# Fitting a minibinder to the strands of an acyltransferase

A tryptophan sits in a loop between short strands of an acyltransferase from Bacillota, the bulkiest side chain at the site where a 68-residue minibinder is modelled. All structures and binding effects described here are computed, and none has been measured.

Target sequence: MTHDYSWSVLKRKYGYIYGNQRKTVIGNNVFIGWGATILGGSQVGDNVIIGANAVVSGHVDSDSVYAGNPAKKLMTLDEFRVKREKKQLEEAKDVVLEYKRRFNKMPPESELDEYFFLFRKDDNLSAFKEKMELMRNYNVSKKTIQTHKTRFKDYQDFLNYCLKEE

Starting binder: GAYSKRLRLRDRDGRQYVAIIRVDADGNASFSPSDPAQGSIRIDRSSLTDEQLERLRDEFGIVLRRPS

Structure prediction before any mutation:
């Protein structure tokens, strides 16, 4: 199959023959947002998030978040992790405050199931085994949970945090 | 010329979906699920068969790097 590259304009104008573009390389665990384009010859690392409608070219660092056209590195994956964890705490607090506003009482712990890691060190993995299986990384998730320090001692400690005025 | 191919991928829940890869003459590739409700695509070598990997390399010029 013959490719007609954009630099064929040079061939038609100047009569010179230009070579093929190098292959595109994509690493492991690369999230590609809706409508994103990876330009030919790009070299994309591992553990990368590419934002929606981004146009990626050249070298893309591993463990990074890229977005835009042309795509640029917005942050490292570790910075993204920290930002996401902070946002999760804010989201969990919002759940508590909204429940209290609506029902004039504190939420039962089940209302915070998605945030259990903030306040429950779980020696029994059965409560979230389904979530770990869905992530298809059960062994890695299990080790992380077993070594993770919870942000709060228990659910009551978390609720006390949420009620502090700041 | 530009052409497109369909690939079967798996989402986080293990469910199969079809991705459309469009490649232009410069080898620029755009990725979209065939069902727009899917939104995004995650590329991971482990979710593809050897045949799919060879097809990506040979037909699309796309190489998925082996995990270290």
């Amino acid at each position: 199959m013959t490719h007609d590259y954009s630099w064929s304009v040079l061939k038609r104008k100047y009569g010179y023959i230009y070579g093929n573009q190098r292959k595109t390389v994509i690493g492991n665990n690369v999230f590609i947002g809706w409508g994103a384009t990876i330009l030919g010859g790009s070299q994309v690392g591992d553990n990368v998030i590419i934002g929606a409608n981004a146009v990626v070219s050249g070298h893309v660092d591993s463990d990074s978040v890229y977005a835009g056209n042309p795509a640029k590195k917005l942050m490292t994956l570790d910075e993204f992790r920290v930002k996401r964890e902070k946002k999760q705490l804010e989201e969990a607090k919002d759940v508590v405050l909204e429940y209290k506003r609506r029902f004039n009482k504190m939420p039962p712990e089940s209302e915070l199931d998605e945030y259990f890691f903030l306040f429950r060190k779980d020696d029994n993995l059965s409560a979230f085994k389904e979530k770990m299986e869905l992530m298809r990384n059960y062994n890695v998730s299990k080790k992380t949970i077993q070594t993770h320090k919870t942000r709060f001692k228990d659910y009551q400690d978390f609720l006390n945090y949420c009620l502090k005025e700041e | 010329g530009a052409y497109s191919k369909r690939l079967r991928l798996r989402d986080r829940d293990g469910r199969q979906y079809v991705a459309i890869i469009r490649v232009d003459a410069d080898g620029n590739a755009s990725f979209s699920p065939s069902d727009p409700a899917q939104g995004s695509i995650r590329i991971d070598r482990s979710s593809l068969t050897d045949e799919q990997l060879e097809r990506l390399r040979d037909e699309f010029g796309i190489v998925l790097r082996r995990p270290s």

That tryptophan is target W34. Each round makes substitutions in the parent sequence, meaning the best binder so far.

## Round 1: R12P+S30T+I41V

Binder R12 grazes target M135, S30 lies near target T37, and I41 shares a backbone hydrogen bond with target I32. What comes of one loop change and two conservative strand changes?

The variant ranks higher and becomes the parent sequence. T30 now rests against target T37, while P12 and V41 keep the old contacts. Threonine's extra methyl and preference for strands may help, though no substitution is isolated.

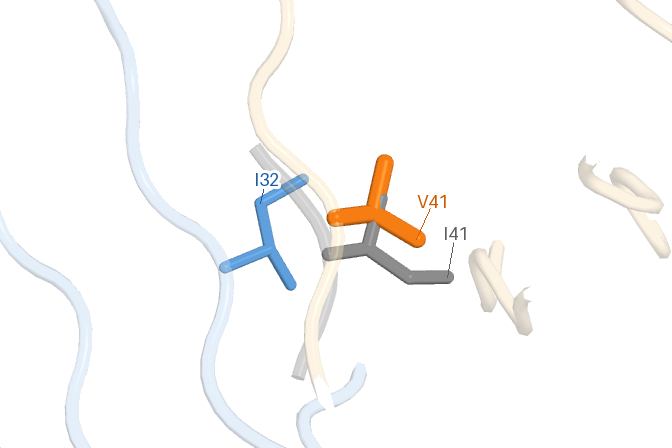
I41V beside target I32, with the old side chain gray, the new one orange and the target blue. Throughout, dashed lines are the polar contacts of just the one model drawn; a bond that most other predictions lack is treated as absent in the text.

## Round 2: A25Y+A29F+R42T

Binder loop residue A25 touches target H3 and Y5. In the strands, A29 pairs with target I38 and R42 hydrogen-bonds to target N29. How do two rings and a threonine fare?

This is expected to be a weaker binder. Y25 bonds to target Y5's backbone and F29 reaches target T24 and G40, but T42 loses the hydrogen bond. Binder R57 also leaves target K23, so the losses may outweigh the gains.

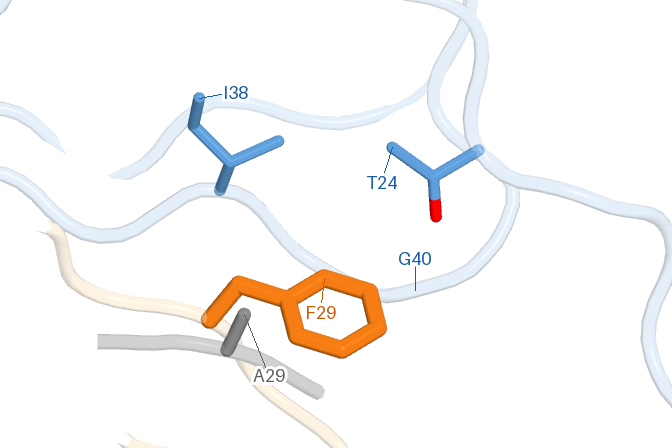
A29F with target T24, I38 and G40.

## Round 3: A25P+R65W

Binder loop residue R65 lies along target V25 and G27, hydrogen-bonds to I26, N28 and V44, and forms a salt bridge with D46. Can tryptophan stand in, while proline replaces A25 beside target Y5?

The pair is predicted to be severely damaging, and the binder cannot be reliably placed. Tryptophan cannot supply the salt bridge, and proline may strain its loop.

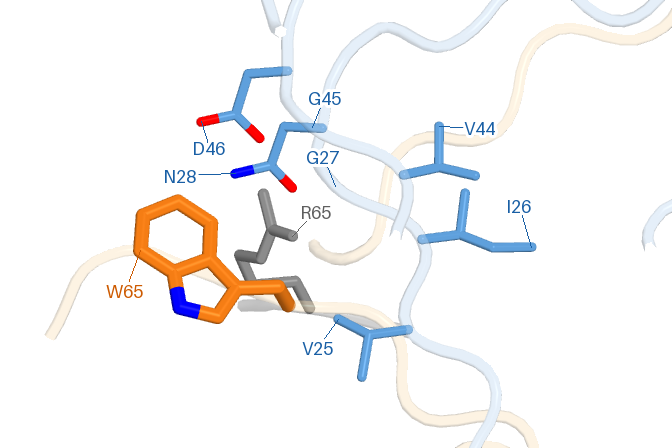
R65W with target V25, I26, V44 and D46.

## Round 4: D26L+A29E+R65I

Binder D26 hydrogen-bonds from a loop to target S6, A29 pairs with target I38, and R65 reaches target D46. What if all three change charge?

The design ranks far lower, with no dependable model of the complex. Losing the salt bridge, or placing glutamate near hydrophobic target I38, could be responsible.

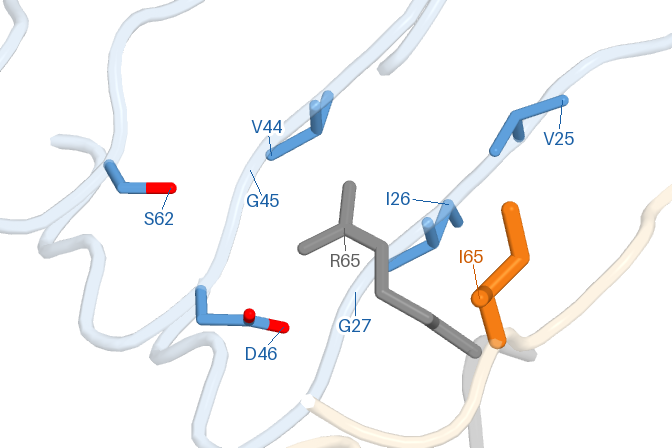
R65I with target V25, V44 and D46.

## Round 5: G39M+L64W

Binder loop residue G39 skims target G33 and W34, and strand residue L64 leans on target I26. Does more bulk suit them?

The change is predicted to be damaging. M39 gains a backbone bond to target W34 and W64 still meets target I26, but binder I43 loses its contacts with target I26 and N29. The tryptophan may crowd it out.

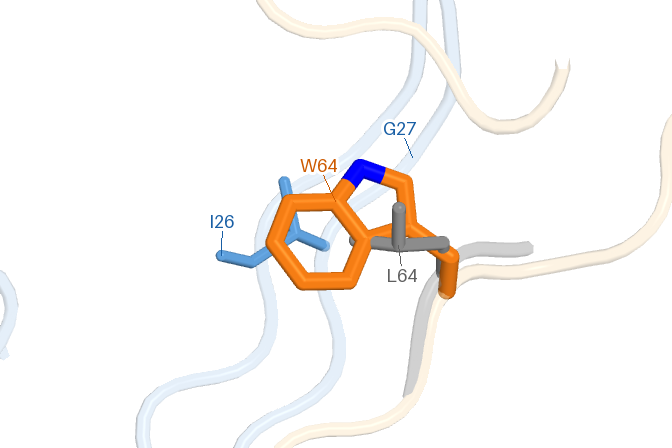
L64W beside target I26 and G27.

## Round 6: D13G+R15H+G61E

Binder D13 and R15 sit at the fringe near target R136, while G61 bonds to target T24's backbone. How sensitive are these positions?

The substitutions are predicted to be tolerated, and the parent sequence stays. H15 meets target R136, and E61 adds a hydrogen bond to target H3. Packing lost at target I32 and K23 may offset that.

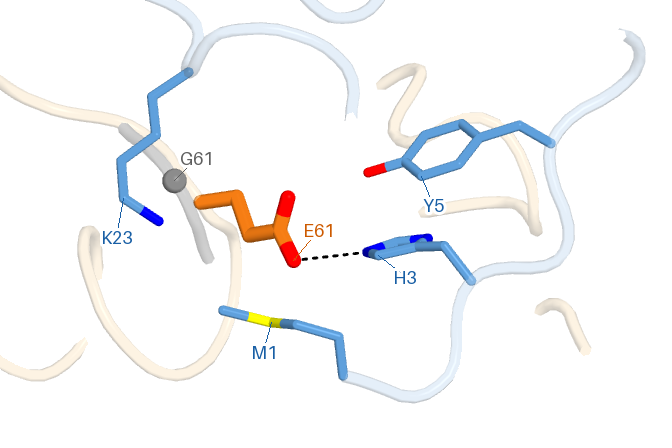
G61E with target H3, Y5 and K23.

## Round 7: R10F+A29P

Binder R10 has no lasting target contact, whereas A29 pairs with target I38. What do phenylalanine and proline do in these strands?

The result is expected to be a much weaker binder, and its placement is uncertain. Proline lacks the backbone NH used in strand pairing, making A29P the likelier cause.

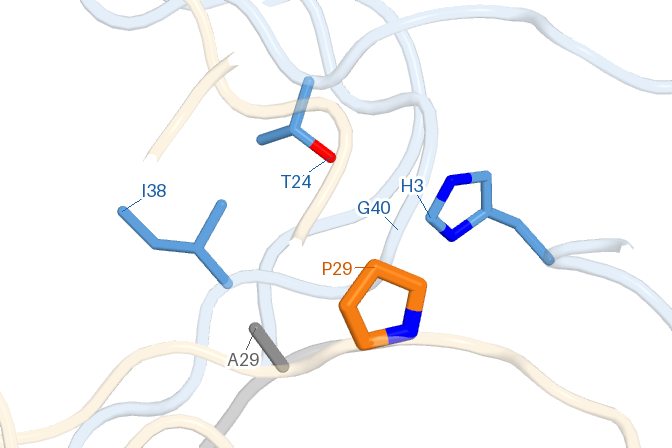
A29P with target T24, I38 and G40.

## Round 8: A25H+D26R

Binder A25 touches target H3 and Y5, and D26 hydrogen-bonds to target S6. What happens with larger residues in this loop?

The ranking is essentially unchanged, so neither is kept. H25 brushes target W7, while R26 trades the S6 bonds for packing against target Y5. Those bonds appear replaceable.

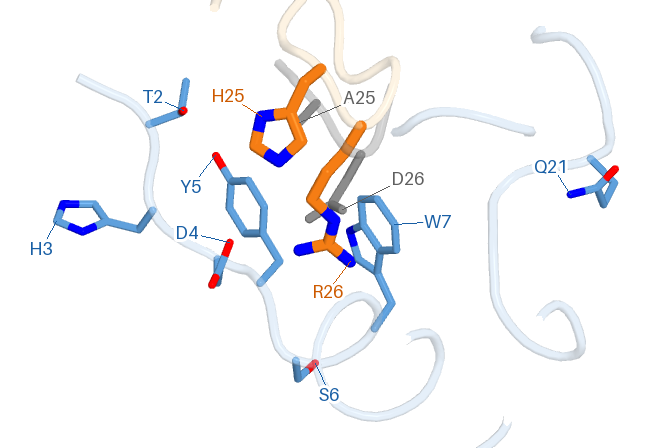
A25H+D26R with target H3, Y5, S6 and W7.

## Round 9: V63F+R65A

Binder strand residue V63 touches target K23 and pairs with T24 and I26, while R65 bridges to target D46. What if one grows and the other shrinks?

The variant ranks lower. F63 preserves valine's contacts, but A65 keeps only the backbone bond to target I26. That points to the missing arginine side chain.

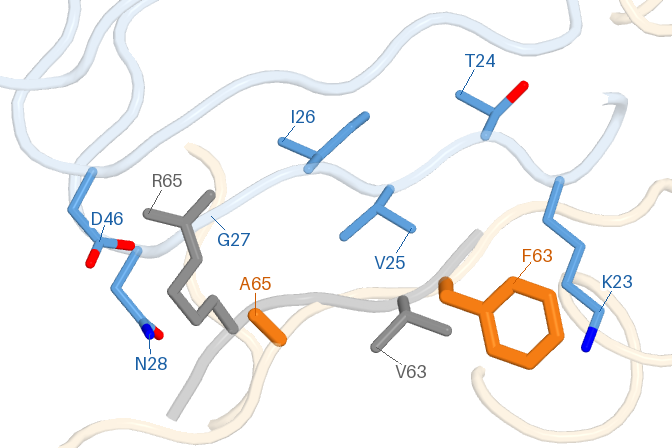
V63F+R65A with target K23, I26 and D46.

## Round 10: S40F+I62H

Binder S40 rests against target F31, and I62 against target I26. How do rings fit these strand positions?

Together they are predicted to be very damaging, leaving no trustworthy bound arrangement. Polar histidine may suit target I26 poorly, or phenylalanine may be too large.

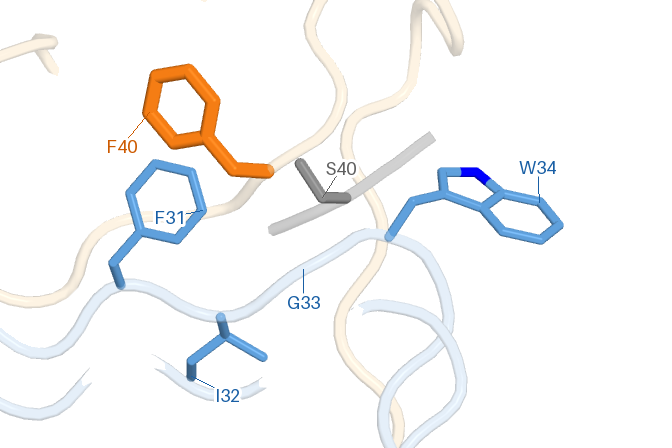
S40F with target F31, I32, G33 and W34.

## Round 11: R15K+V63P+R65W

Binder R15 grazes target R136, V63 pairs with target T24 and I26, and R65 meets target D46. Can the interface accommodate this trio?

It ranks far lower, and the contacts are uncertain. Proline probably interrupts strand pairing, while tryptophan again removes the charge.

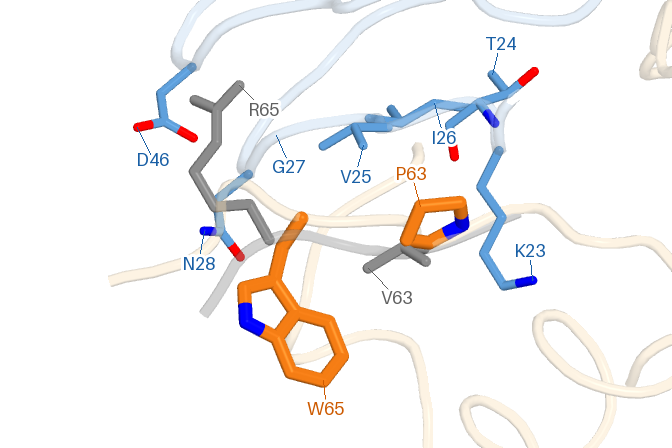
V63P+R65W laid onto the earlier design's pose, with target T24, I26 and D46.

## Round 12: D26E+I62W

Binder D26 hydrogen-bonds to target S6, and I62 nestles against target I26. What does enlarging both do?

This is expected to be a far weaker binder, with no reliable placement. Since position 26 accepts arginine in round 8, an oversized W62 is the more plausible explanation.

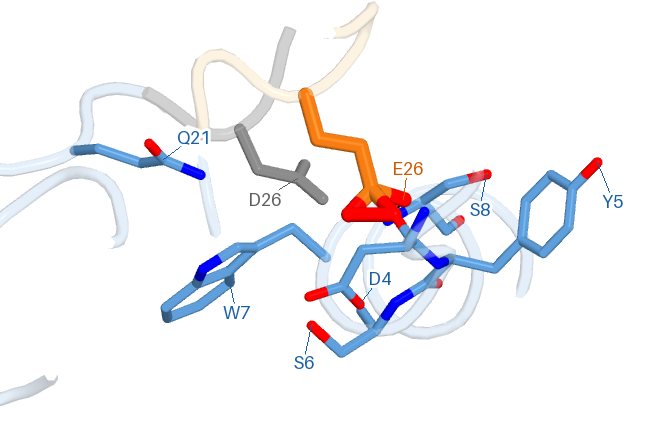
D26E with target Y5, S6 and W7.

## Round 13: P33A+D44Y

Binder strand residue P33 makes no consistent contact, and loop residue D44 only skirts target N28 and N29. Do such peripheral positions matter?

The pair is predicted to be advantageous and is carried forward. Y44 lies against both asparagines, while binder T30 and F31 gain hydrogen bonds to target T37 and G35, respectively, though some other contacts fade. Removing proline may let that strand settle.

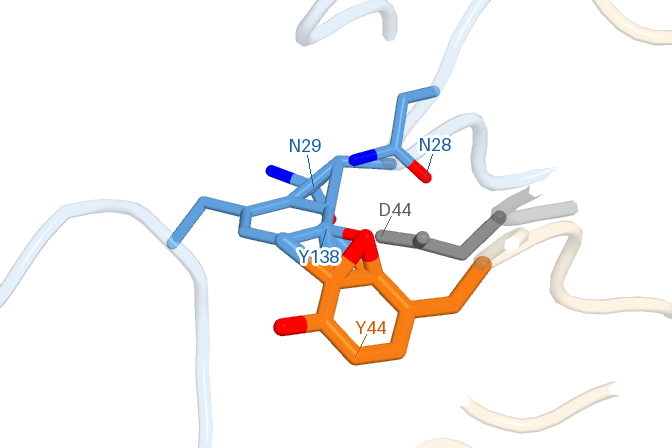
D44Y with target N28, N29 and Y138.

## Round 14: G39P+S40G+R42W

Binder G39 lightly touches target W34, S40 meets target F31, and R42 brushes target V30 and F31. What follows from reshaping this loop and strand?

The design ranks higher, giving a new parent sequence. P39 and W42 both press against target F31. Target W34 gains a backbone bond from P39 and packing from binder A33, and binder R65 regains its salt bridge. G40 makes little contact, but may let the proline fit.

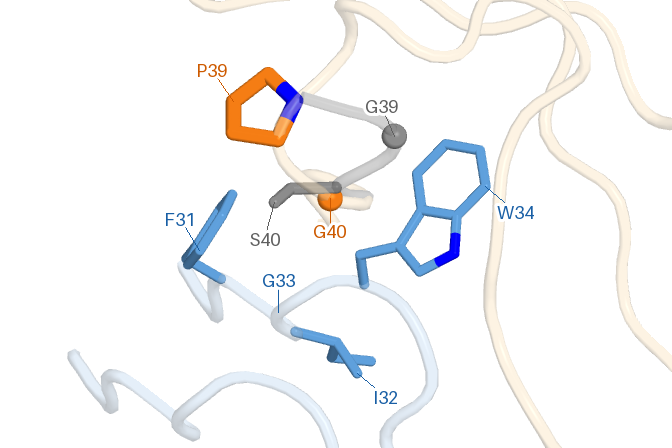
G39P+S40G with target F31, I32, G33 and W34.

## Round 15: S4T+Y44D

Binder S4 has no regular target partner, and Y44 rests on target N29. What happens when aspartate returns?

The change is predicted to be tolerated but is not adopted. D44 touches target N29 and hydrogen-bonds to its backbone, while binder W42 shifts from target F31 to N29. Tyrosine seems dispensable in this background.

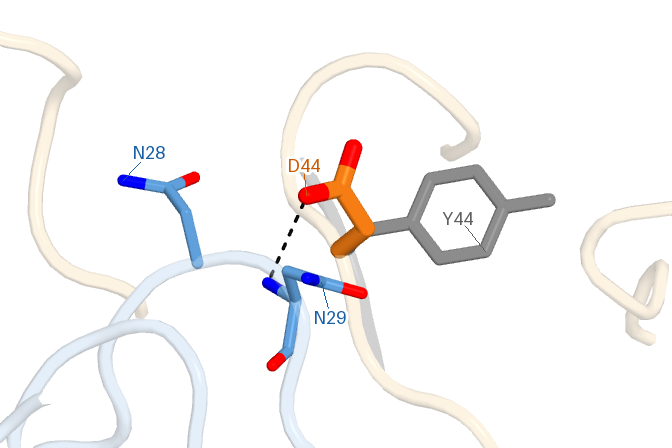
Y44D beside target N28 and N29.

## Round 16: Q38L+P67K

In the binder's loops, Q38 skims target W34 and P67 has no persistent contact. Do leucine and lysine make a difference?

The variant ranks about level, so the parent sequence stands. L38 and K67 merely graze target W34 and N28. Binder R65's salt bridge disappears, suggesting that arginine offers more than this one interaction.

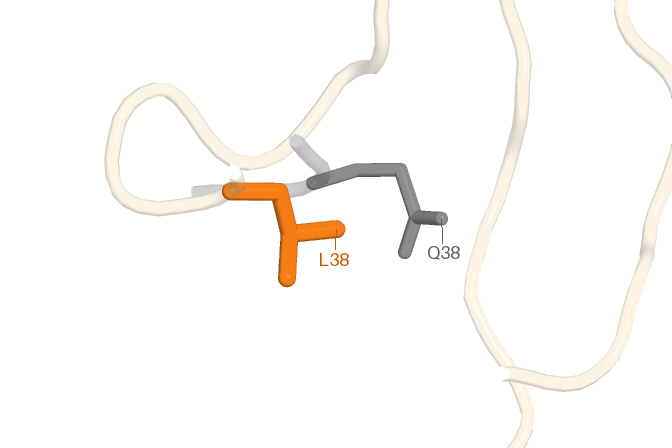
Q38L, with no target residue close enough to draw.

## Round 17: F31N+V63T+R65Q

Binder F31 covers target I32 and I38, V63 touches target K23, and R65 bonds to target V44 and D46. Can neutral polar residues serve instead?

They are predicted to be highly damaging, and no convincing complex emerges. Asparagine probably leaves the target's isoleucines poorly covered, though the other substitutions may contribute.

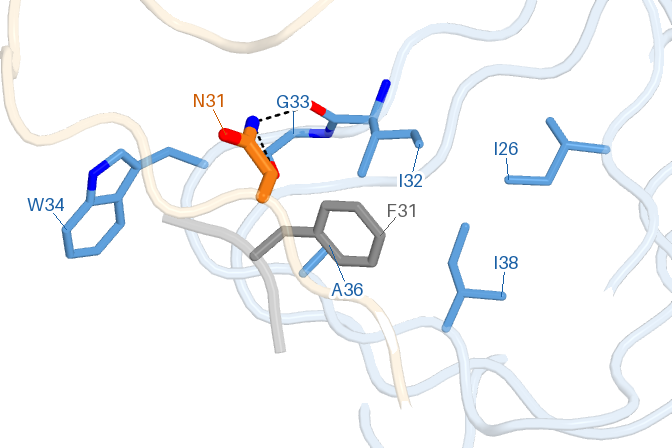
Binder F31N with target I26, I32, A36 and I38.

## What the target wants

The best design comes from round 14 and carries R12P+S30T+P33A+G39P+S40G+I41V+R42W+D44Y. It is expected to be a much stronger binder than the starting design.

Final binder: GAYSKRLRLRDPDGRQYVAIIRVDADGNATFSASDPAQPGVWIYRSSLTDEQLERLRDEFGIVLRRPS

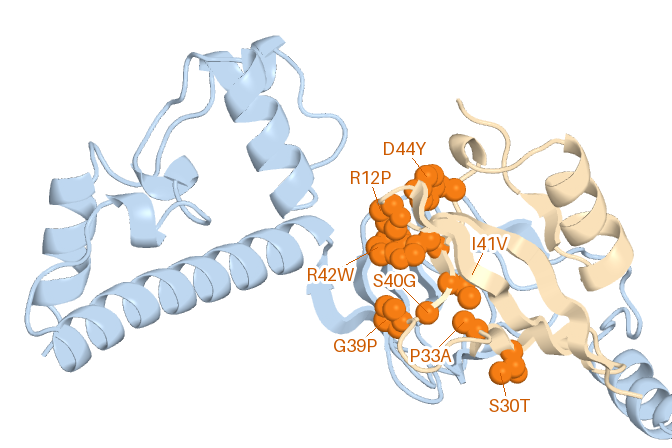
The final complex, with the target pale blue, the binder pale orange and side chains that differ from the start as orange spheres.

The predictions favor backbone pairing through binder positions 29, 31, 41, 43, 61, 63 and 65, supported by hydrophobic side chains: binder F31 over target I32 and I38, and I43 and I62 against target I26. They also favor threonine at 30 beside target T37, alanine at 33 beside target W34, and the combination of P39, G40 and W42 around target F31. Arginine is preferred at 65, where it reaches target V44 and D46. Position 44 is more forgiving.

Because substitutions come in groups, individual effects remain inferences. Still, the predictions argue against proline at binder positions 29 and 63, rings at 62, a polar residue at 31, and replacing R65.